# Fitting a nanobody to a phage gp6-like connector protein

The starting design was a nanobody (VHH) that rested against a phage gp6-like head-tail connector protein from Xanthomonadaceae, using its three CDR loops and part of its framework. All structures and effects on binding described here are computed predictions, not measurements, and may be mistaken.

Target sequence: MIIELADAKQSLPVIHDADDELISSQIAAAQDFIEEYIGRSVPWTDGADPPSAVPVPFLIQQAARLLVDDYYFKKSDNTEAVRRMLNPYRINWGV

Starting nanobody: EVQLVESGGRLVRTGGSLRLSCAASGFTSSNRVVGWFRQAPGKEREVVAAIIISDGKTTHASFVKGRFTISRDNAKNTVYLQMNSLKPEDTAVYYCAARLLDPGGRPSDEVYWGQGTQVTVSS

Predicted starting complex, target first:
């Protein structure tokens, strides 16, 4: 997962467990959005031989937290900020 | 010196097929993304498809989905565009382009371009 359930819960914040399944699905949705936008799976590899996994950049982790916050509270306040955070990682020329 | 050389463009009839090649030389890293672009007369250059050289992951523009397929052969340092069900509106100069990715996965602002190969689709 792009971020852990505990990380997302702390970021909201949420201190109960009643919404754990919901929040986990929202993390998956955030990951799908990010991967589609930048054009590659997260995490990715560095292209070496043999390849080594690249740690998920902190900026991408923060983008995921902001998306989960929007999903959980049923808002879209963070969409533009998330795109600006992701743009430096876009490799697909927008396709 | 980095070079990209396109080949395979020619005149074909509507409904025909064609495979374009983009031969790369001079790159020191497989950590790059390669794309096919096209530019029709009087129009802006537009992206057709892209592939990540290291893992082969592809994306395609919606206007070519199902008809065009980007692929690679890393042993030959070559990227292909298989073009099926060609239409007259596919007539354009086709370019390949490459961007390096840094170790953190960010694409370079510098884009390497080939010289282009003409594809003409007749009625």
């Amino acid at each position: 997962m792009i971020i852990e359930l505990a990380d997302a819960k702390q970021s909201l914040p949420v201190i109960h467990d009643a919404d754990d399944e919901l929040i986990s699905s929202q993390i998956a949705a955030a990951q799908d959005f990010i991967e589609e936008y930048i054009g590659r799976s997260v995490p990715w590899t560095d292209g070496a031989d043999p390849p080594s996994a690249v740690p998920v950049p902190f900026l991408i982790q923060q983008a995921a937290r902001l998306l989960v916050d929007d999903y959980y509270f049923k808002k879209s306040d963070n969409t533009e900020a998330v795109r600006r955070m992701l743009n430096p990682y876009r490799i697909n020329w927008g396709v | 010196e980095v070079q990209l050389v396109e080949s395979g463009g020619r005149l074909v009839r509507t409904g025909g097929s064609l495979r374009l090649s983009c031969a790369a030389s001079g790159f020191t890293s497989s950590n790059r993304v390669v794309g096919w672009f096209r530019q029709a007369p009087g129009k802006e250059r537009e992206v057709v498809a892209a592939i990540i050289i290291s893992d082969g992951k592809t994306t395609h523009a919606s206007f070519v989905k199902g008809r065009f397929t980007i692929s690679r052969d890393n042993a030959k340092n070559t990227v292909y565009l298989q073009m099926n069900s060609l239409k007259p509106e596919d007539t354009a100069v086709y370019y390949c382009a490459a961007r390096l990715l840094d170790p953190g996965g960010r694409p370079s602002d510098e884009v390497y371009w080939g010289q282009g190969t003409q594809v003409t689709v007749s009625s």

Residues are numbered sequentially along each chain, not by an antibody scheme.

The target's C-terminal loop lay across the nanobody. Target Trp93 met the binder's Val33, Phe37, Val47, Ala50 and Arg99, target Ile91 met binder Ile52, Leu101 and Pro107, and target Val95 met binder Val47 and Thr59. Around this largely hydrophobic patch, CDR1 reached the target's Asp46 and Gly47, CDR2 its Arg40 and Ser41, and CDR3 its Tyr89. Each trial was built on, and compared with, the working design, meaning the best design up to that point.

## The loops facing target Gly47 and Tyr89

Trial 1 combined S54T+P107T, in CDR2 and CDR3, and gave a poorer predicted binder. Binder Ser54 had only grazed target Gly47, whereas the ring of Pro107 had rested on target Tyr89 and Ile91. The variant could not be placed reliably on the target. Exchanging a rigid, nonpolar proline for polar threonine may have unsettled CDR3, but this trial did not separate the replacements.

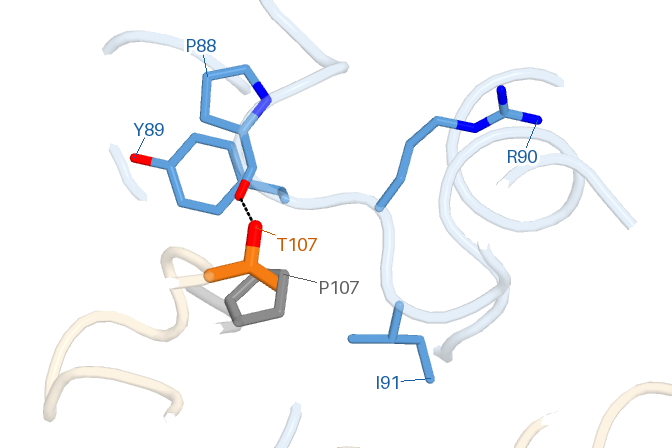
P107T beside target Tyr89 and Ile91, with the old side chain in gray, the new one in orange and target residues in blue. The close-ups each come from a single predicted structure, whose polar contacts are dashed; only those that persist from model to model count as bonds in the text.

In trial 2, the CDR1 replacement N31P was predicted to be damaging. Binder Asn31 had hydrogen-bonded to the backbone of target Asp46 and leaned on Gly47. Proline cannot donate a hydrogen bond and restricts the shape of a loop. Either property could have mattered, though no dependable pose emerged to show which.

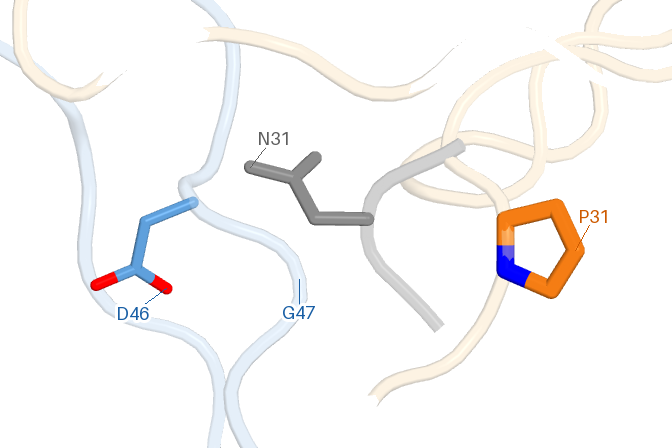
N31P near target Asp46 and Gly47, with the variant laid onto the earlier design's pose.

A50I+P107I, pairing CDR2 with CDR3 in trial 3, was predicted to be tolerated, with no clear gain. Binder Ile50 kept alanine's contact with target Trp93 and extended to Val95. Binder Ile107 gave up proline's contacts with target Tyr89 and Ile91 but formed a backbone-to-backbone hydrogen bond with Pro88. Further contacts appeared at target Gly39 and Gly94, so gains and losses may have cancelled. The starting nanobody remained the working design.

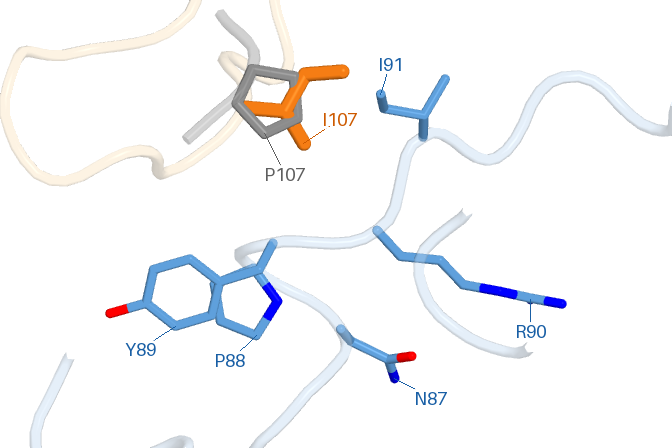
P107I alongside the target segment from Asn87 to Ile91.

## CDR2 and the surface around target Arg40

Trial 4 introduced K57D in CDR2, which was predicted to be advantageous. Binder Lys57 had hydrogen-bonded to target Ser41 while lying against Arg40, bringing like charges together. Asp57 hydrogen-bonded to both the side chain and the backbone of target Ser41, and the binder's nearby Asp55 gained a salt bridge to Arg40. Removing the positive charge probably made the loop a more suitable neighbor for that arginine. K57D was carried forward.

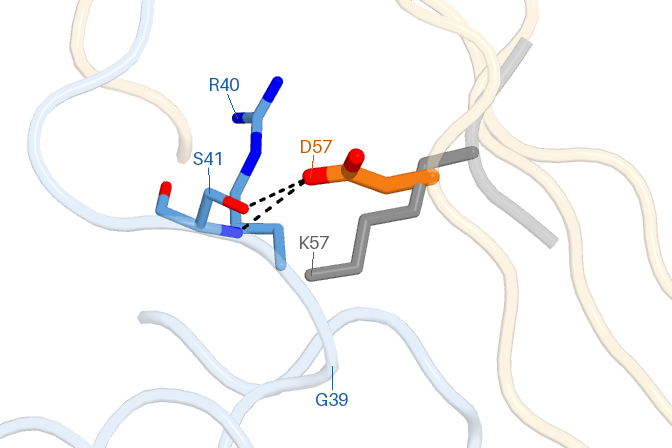
K57D with target Gly39, Arg40 and Ser41.

On its own in trial 5, S54T was predicted to be neutral and was not kept. Like serine, threonine only skimmed target Gly47, adding a faint touch on Arg40, while CDR1 traded one hydrogen bond to the target backbone for another. This result pointed to P107T as the likelier problem in trial 1, although the working design had changed in between.

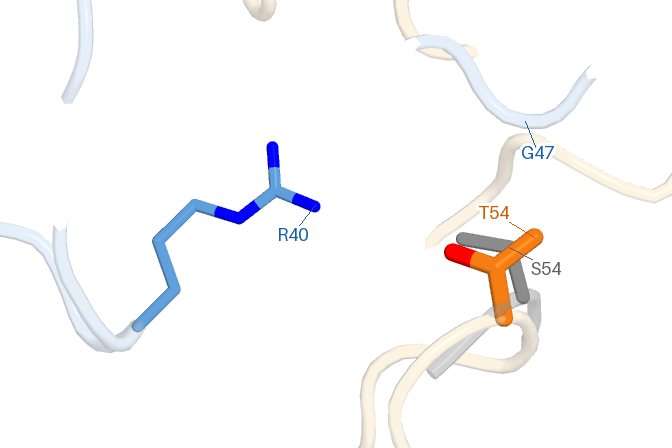
S54T near target Arg40 and Gly47.

Trial 6 joined D57Y+V111D, in CDR2 and CDR3, and produced a better predicted binder. Aspartate's hydrogen bonds to target Ser41 disappeared, as did the salt bridge from binder Asp55, but the broad Tyr57 ring spread over target Gly39, Arg40 and Ser41. Binder Val111 had made no lasting contact, whereas Asp111 lay against target Trp93 and hydrogen-bonded to it. An aromatic ring suits the flat, charged end of arginine, and a carboxylate suits the indole NH of tryptophan, so either replacement could have helped. Both entered the working design.

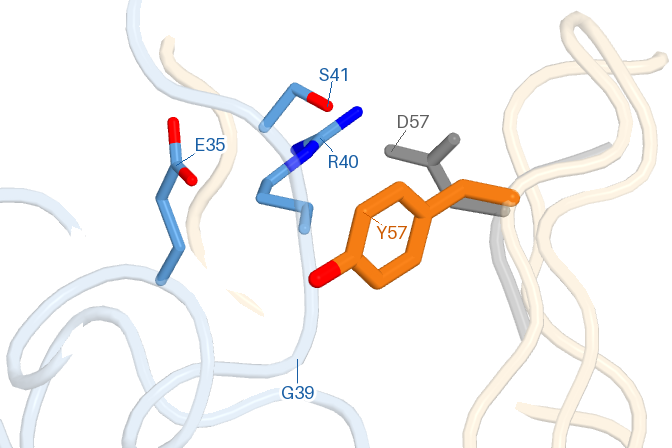
D57Y among target Glu35, Gly39, Arg40 and Ser41.

The CDR2 replacement I52V, in trial 7, was predicted to be advantageous and was adopted. Binder Ile52 had contacted target Arg40 and Ile91, and the shorter valine retained only Arg40. Meanwhile, binder Tyr57 settled against target Glu35 and hydrogen-bonded to its backbone. The benefit may therefore have been indirect, with a trimmed side chain letting a neighbor fit more closely.

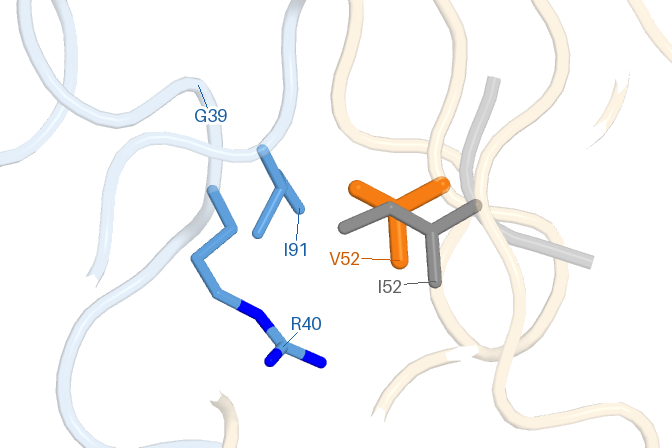
I52V with target Gly39, Arg40 and Ile91.

With Y57R, trial 8 yielded a much poorer predicted binder. Binder Arg57 formed salt bridges to Glu35 and Glu36 on a target helix and a hydrogen bond to Ser41. However, it lost tyrosine's contact with target Gly39 and its bond to the Glu35 backbone, and it put a positive charge back beside Arg40. Surface salt bridges often barely repay the cost of displacing water, and these apparently could not compensate.

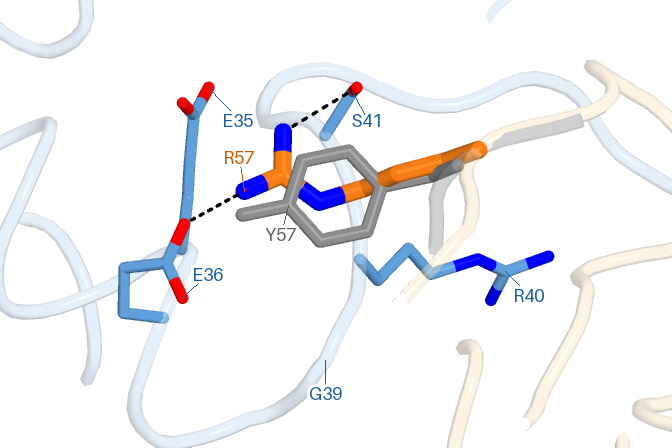
Y57R amid target Glu35, Glu36, Arg40 and Ser41.

## The cradle for target Trp93

Trial 9 tested A50F at the base of CDR2, and it was predicted to be severely damaging. In the working design, binder Ala50 sat against target Asn92 and Trp93. Phenylalanine kept both contacts and reached target Gly39, but the binder's Val47 and Ala97 lost touch with Trp93. The rigid ring probably nudged the tryptophan away from its other partners.

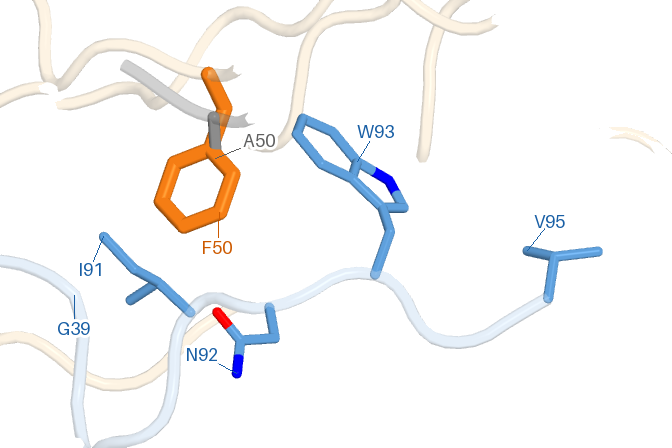
A50F with target Gly39, Asn92 and Trp93.

At the same position, A50W made trial 10 a poorer predicted binder. Binder Trp50 contacted target Ile91 and Trp93 instead of Asn92 and Trp93. Binder Thr59 parted from target Val95, although CDR1 gained hydrogen bonds. Tryptophan did less harm than the smaller phenylalanine, so size alone was not the explanation. Each ring seemed to disturb the target's C-terminal loop in its own way.

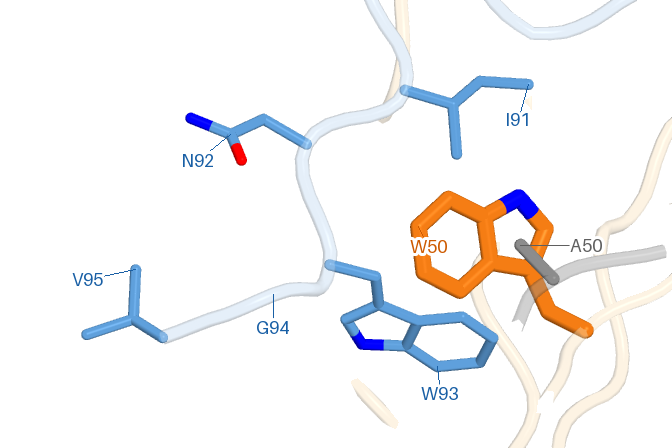
A50W beside the target segment from Ile91 to Val95.

A97W, at the start of CDR3 in trial 11, was predicted to be highly damaging. Binder Ala97 had nestled against target Trp93, but tryptophan made only glancing contact with Ile91. Binder Asp111 also lost both its hydrogen bond and its close contact with Trp93. The large side chain likely intruded on space that the target's own tryptophan needed.

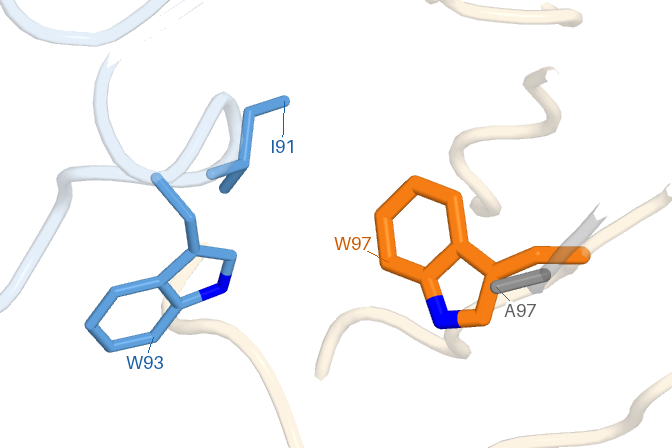
A97W with target Ile91 and Trp93.

## CDR3 and the surrounding rim

For trial 12, V52T+P103I in CDR2 and CDR3 was predicted to be tolerated, leaving the working design unchanged. Binder Thr52, similar in shape to valine, stayed against target Arg40. Binder Pro103 had brushed target Asp46 and Val54, and isoleucine brushed only Val54. Binder Tyr57 moved its hydrogen bond from the target's Glu35 backbone to Glu36, Thr59 gained one to target Asn92, and Asn31 drew away from target Gly47. These shifts appeared to balance out.

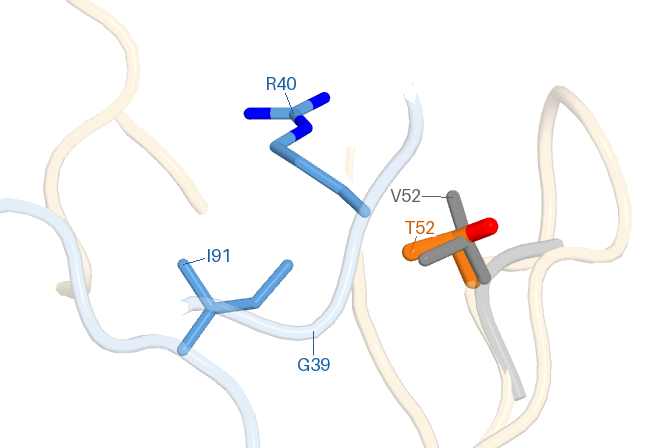
V52T near target Gly39, Arg40 and Ile91.

Trial 13 placed R106V in CDR3 and gave an equivalent predicted binder, which was not taken forward. Binder Arg106 had both rested on target Tyr89 and hydrogen-bonded to it, and valine preserved only the nonpolar contact. The backbone of binder Gly104 gained a hydrogen bond to target Trp44, while binder Ala97 slipped off Trp93. Arginine's charge and hydrogen bond thus seemed dispensable here.

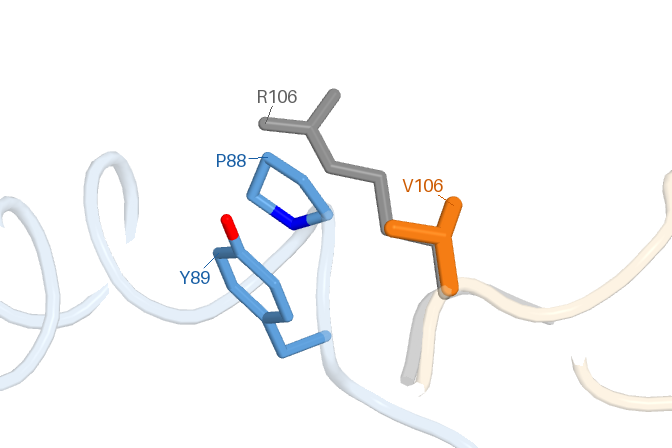
R106V next to target Pro88 and Tyr89.

S30V+Y57R, spanning CDR1 and CDR2 in trial 14, was predicted to be damaging. Binder position 30 hardly reached target Gly47 with either side chain. Arg57 formed a salt bridge to target Glu36 and stayed against Arg40, but lacked tyrosine's contacts with Glu35, Gly39 and Ser41. Binder Val52 also lost its contact with Arg40. Given trial 8, Y57R was the more probable cause.

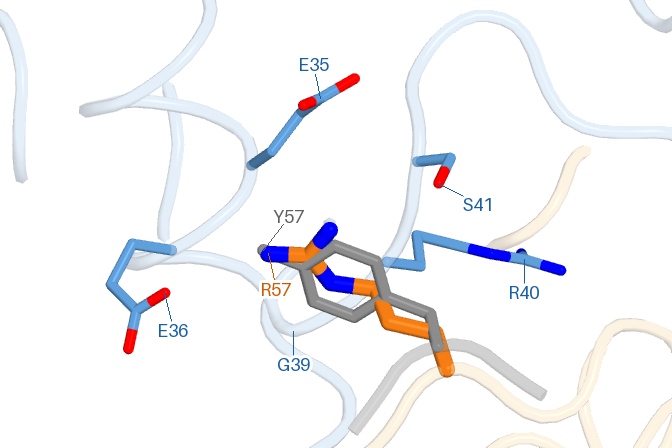
Y57R with target Glu35, Glu36, Gly39, Arg40 and Ser41.

In trial 15, G105M in CDR3 led to a far poorer predicted binder. Binder Gly105 had hovered near target Arg40, Trp44, Tyr89 and Ile91 with little direct contact, and the variant had no trustworthy pose. Contacts alone did not explain the loss. Glycine may have allowed a tight turn or a close approach that left no room for a large side chain.

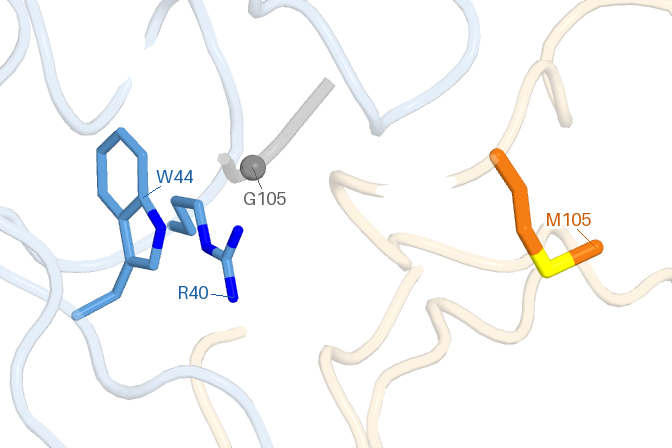
G105M near target Arg40 and Trp44, with the variant laid onto the earlier design's pose.

Trial 16 restored two starting residues through Y57K+D111V, a pairing predicted to be strongly damaging. Binder Lys57 made a salt bridge to target Glu36 and touched Gly39 and Arg40, but lost tyrosine's hold on Glu35 and Ser41. Binder Val111 scarcely reached target Trp93 and could not replace aspartate's hydrogen bond. The result supported trial 6, again without showing which position mattered more.

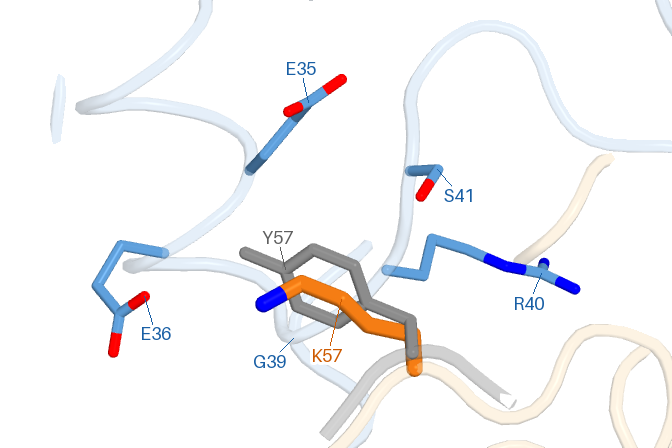
Y57K among target Glu35, Glu36, Gly39, Arg40 and Ser41.

The CDR3 replacement G105W made trial 17 a much poorer predicted binder. Tryptophan did not take up glycine's surroundings and merely grazed target Asn87 and Pro88. Binder Arg106 no longer rested on target Tyr89, binder Ala97 left Trp93, and binder Tyr57 lost its bond to the Glu35 backbone. Such scattered losses suggested that bulk at this position shifted how the whole nanobody sat.

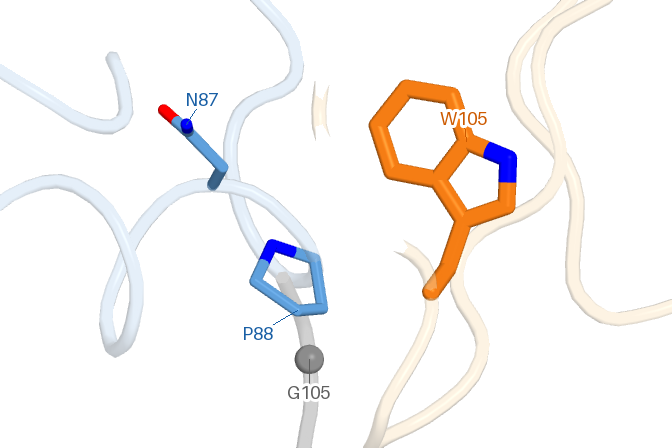
G105W near target Asn87 and Pro88, with the old binder laid onto the new pose.

## The interface as a whole

The best design overall came from trial 7 and carried I52V+K57Y+V111D relative to the start. It was a far better predicted binder than the starting nanobody, with an interface modelled at moderate confidence.

Final nanobody: EVQLVESGGRLVRTGGSLRLSCAASGFTSSNRVVGWFRQAPGKEREVVAAIVISDGYTTHASFVKGRFTISRDNAKNTVYLQMNSLKPEDTAVYYCAARLLDPGGRPSDEDYWGQGTQVTVSS

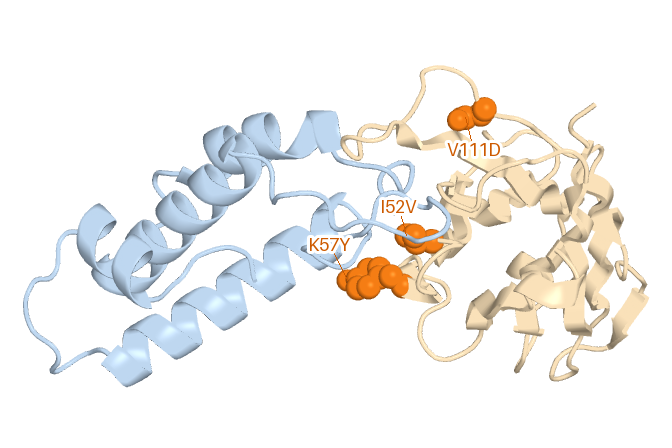
The final complex, with the target in pale blue, the binder in pale orange and side chains that differ from the start as orange spheres.

The predictions favored a binder that cradled target Trp93 without crowding it. Binder Val33, Phe37, Val47 and Arg99 lined that site, alanines at 50 and 97 left room, and Asp111, introduced together with Tyr57, accepted a hydrogen bond. Binder Leu101 and Pro107 covered target Ile91, while Asn31 held the backbone of target Asp46. Beside target Arg40, the preferred arrangement was a neutral aromatic tyrosine at binder position 57 and a compact, branched residue at 52. Binder positions 54, 103 and 106 accepted the replacements tried, without benefit.

The predictions argued against a positive charge at binder position 57, even when it formed salt bridges. They also disfavored aromatic rings at 50 or 97, proline at 31, and large side chains in place of Gly105.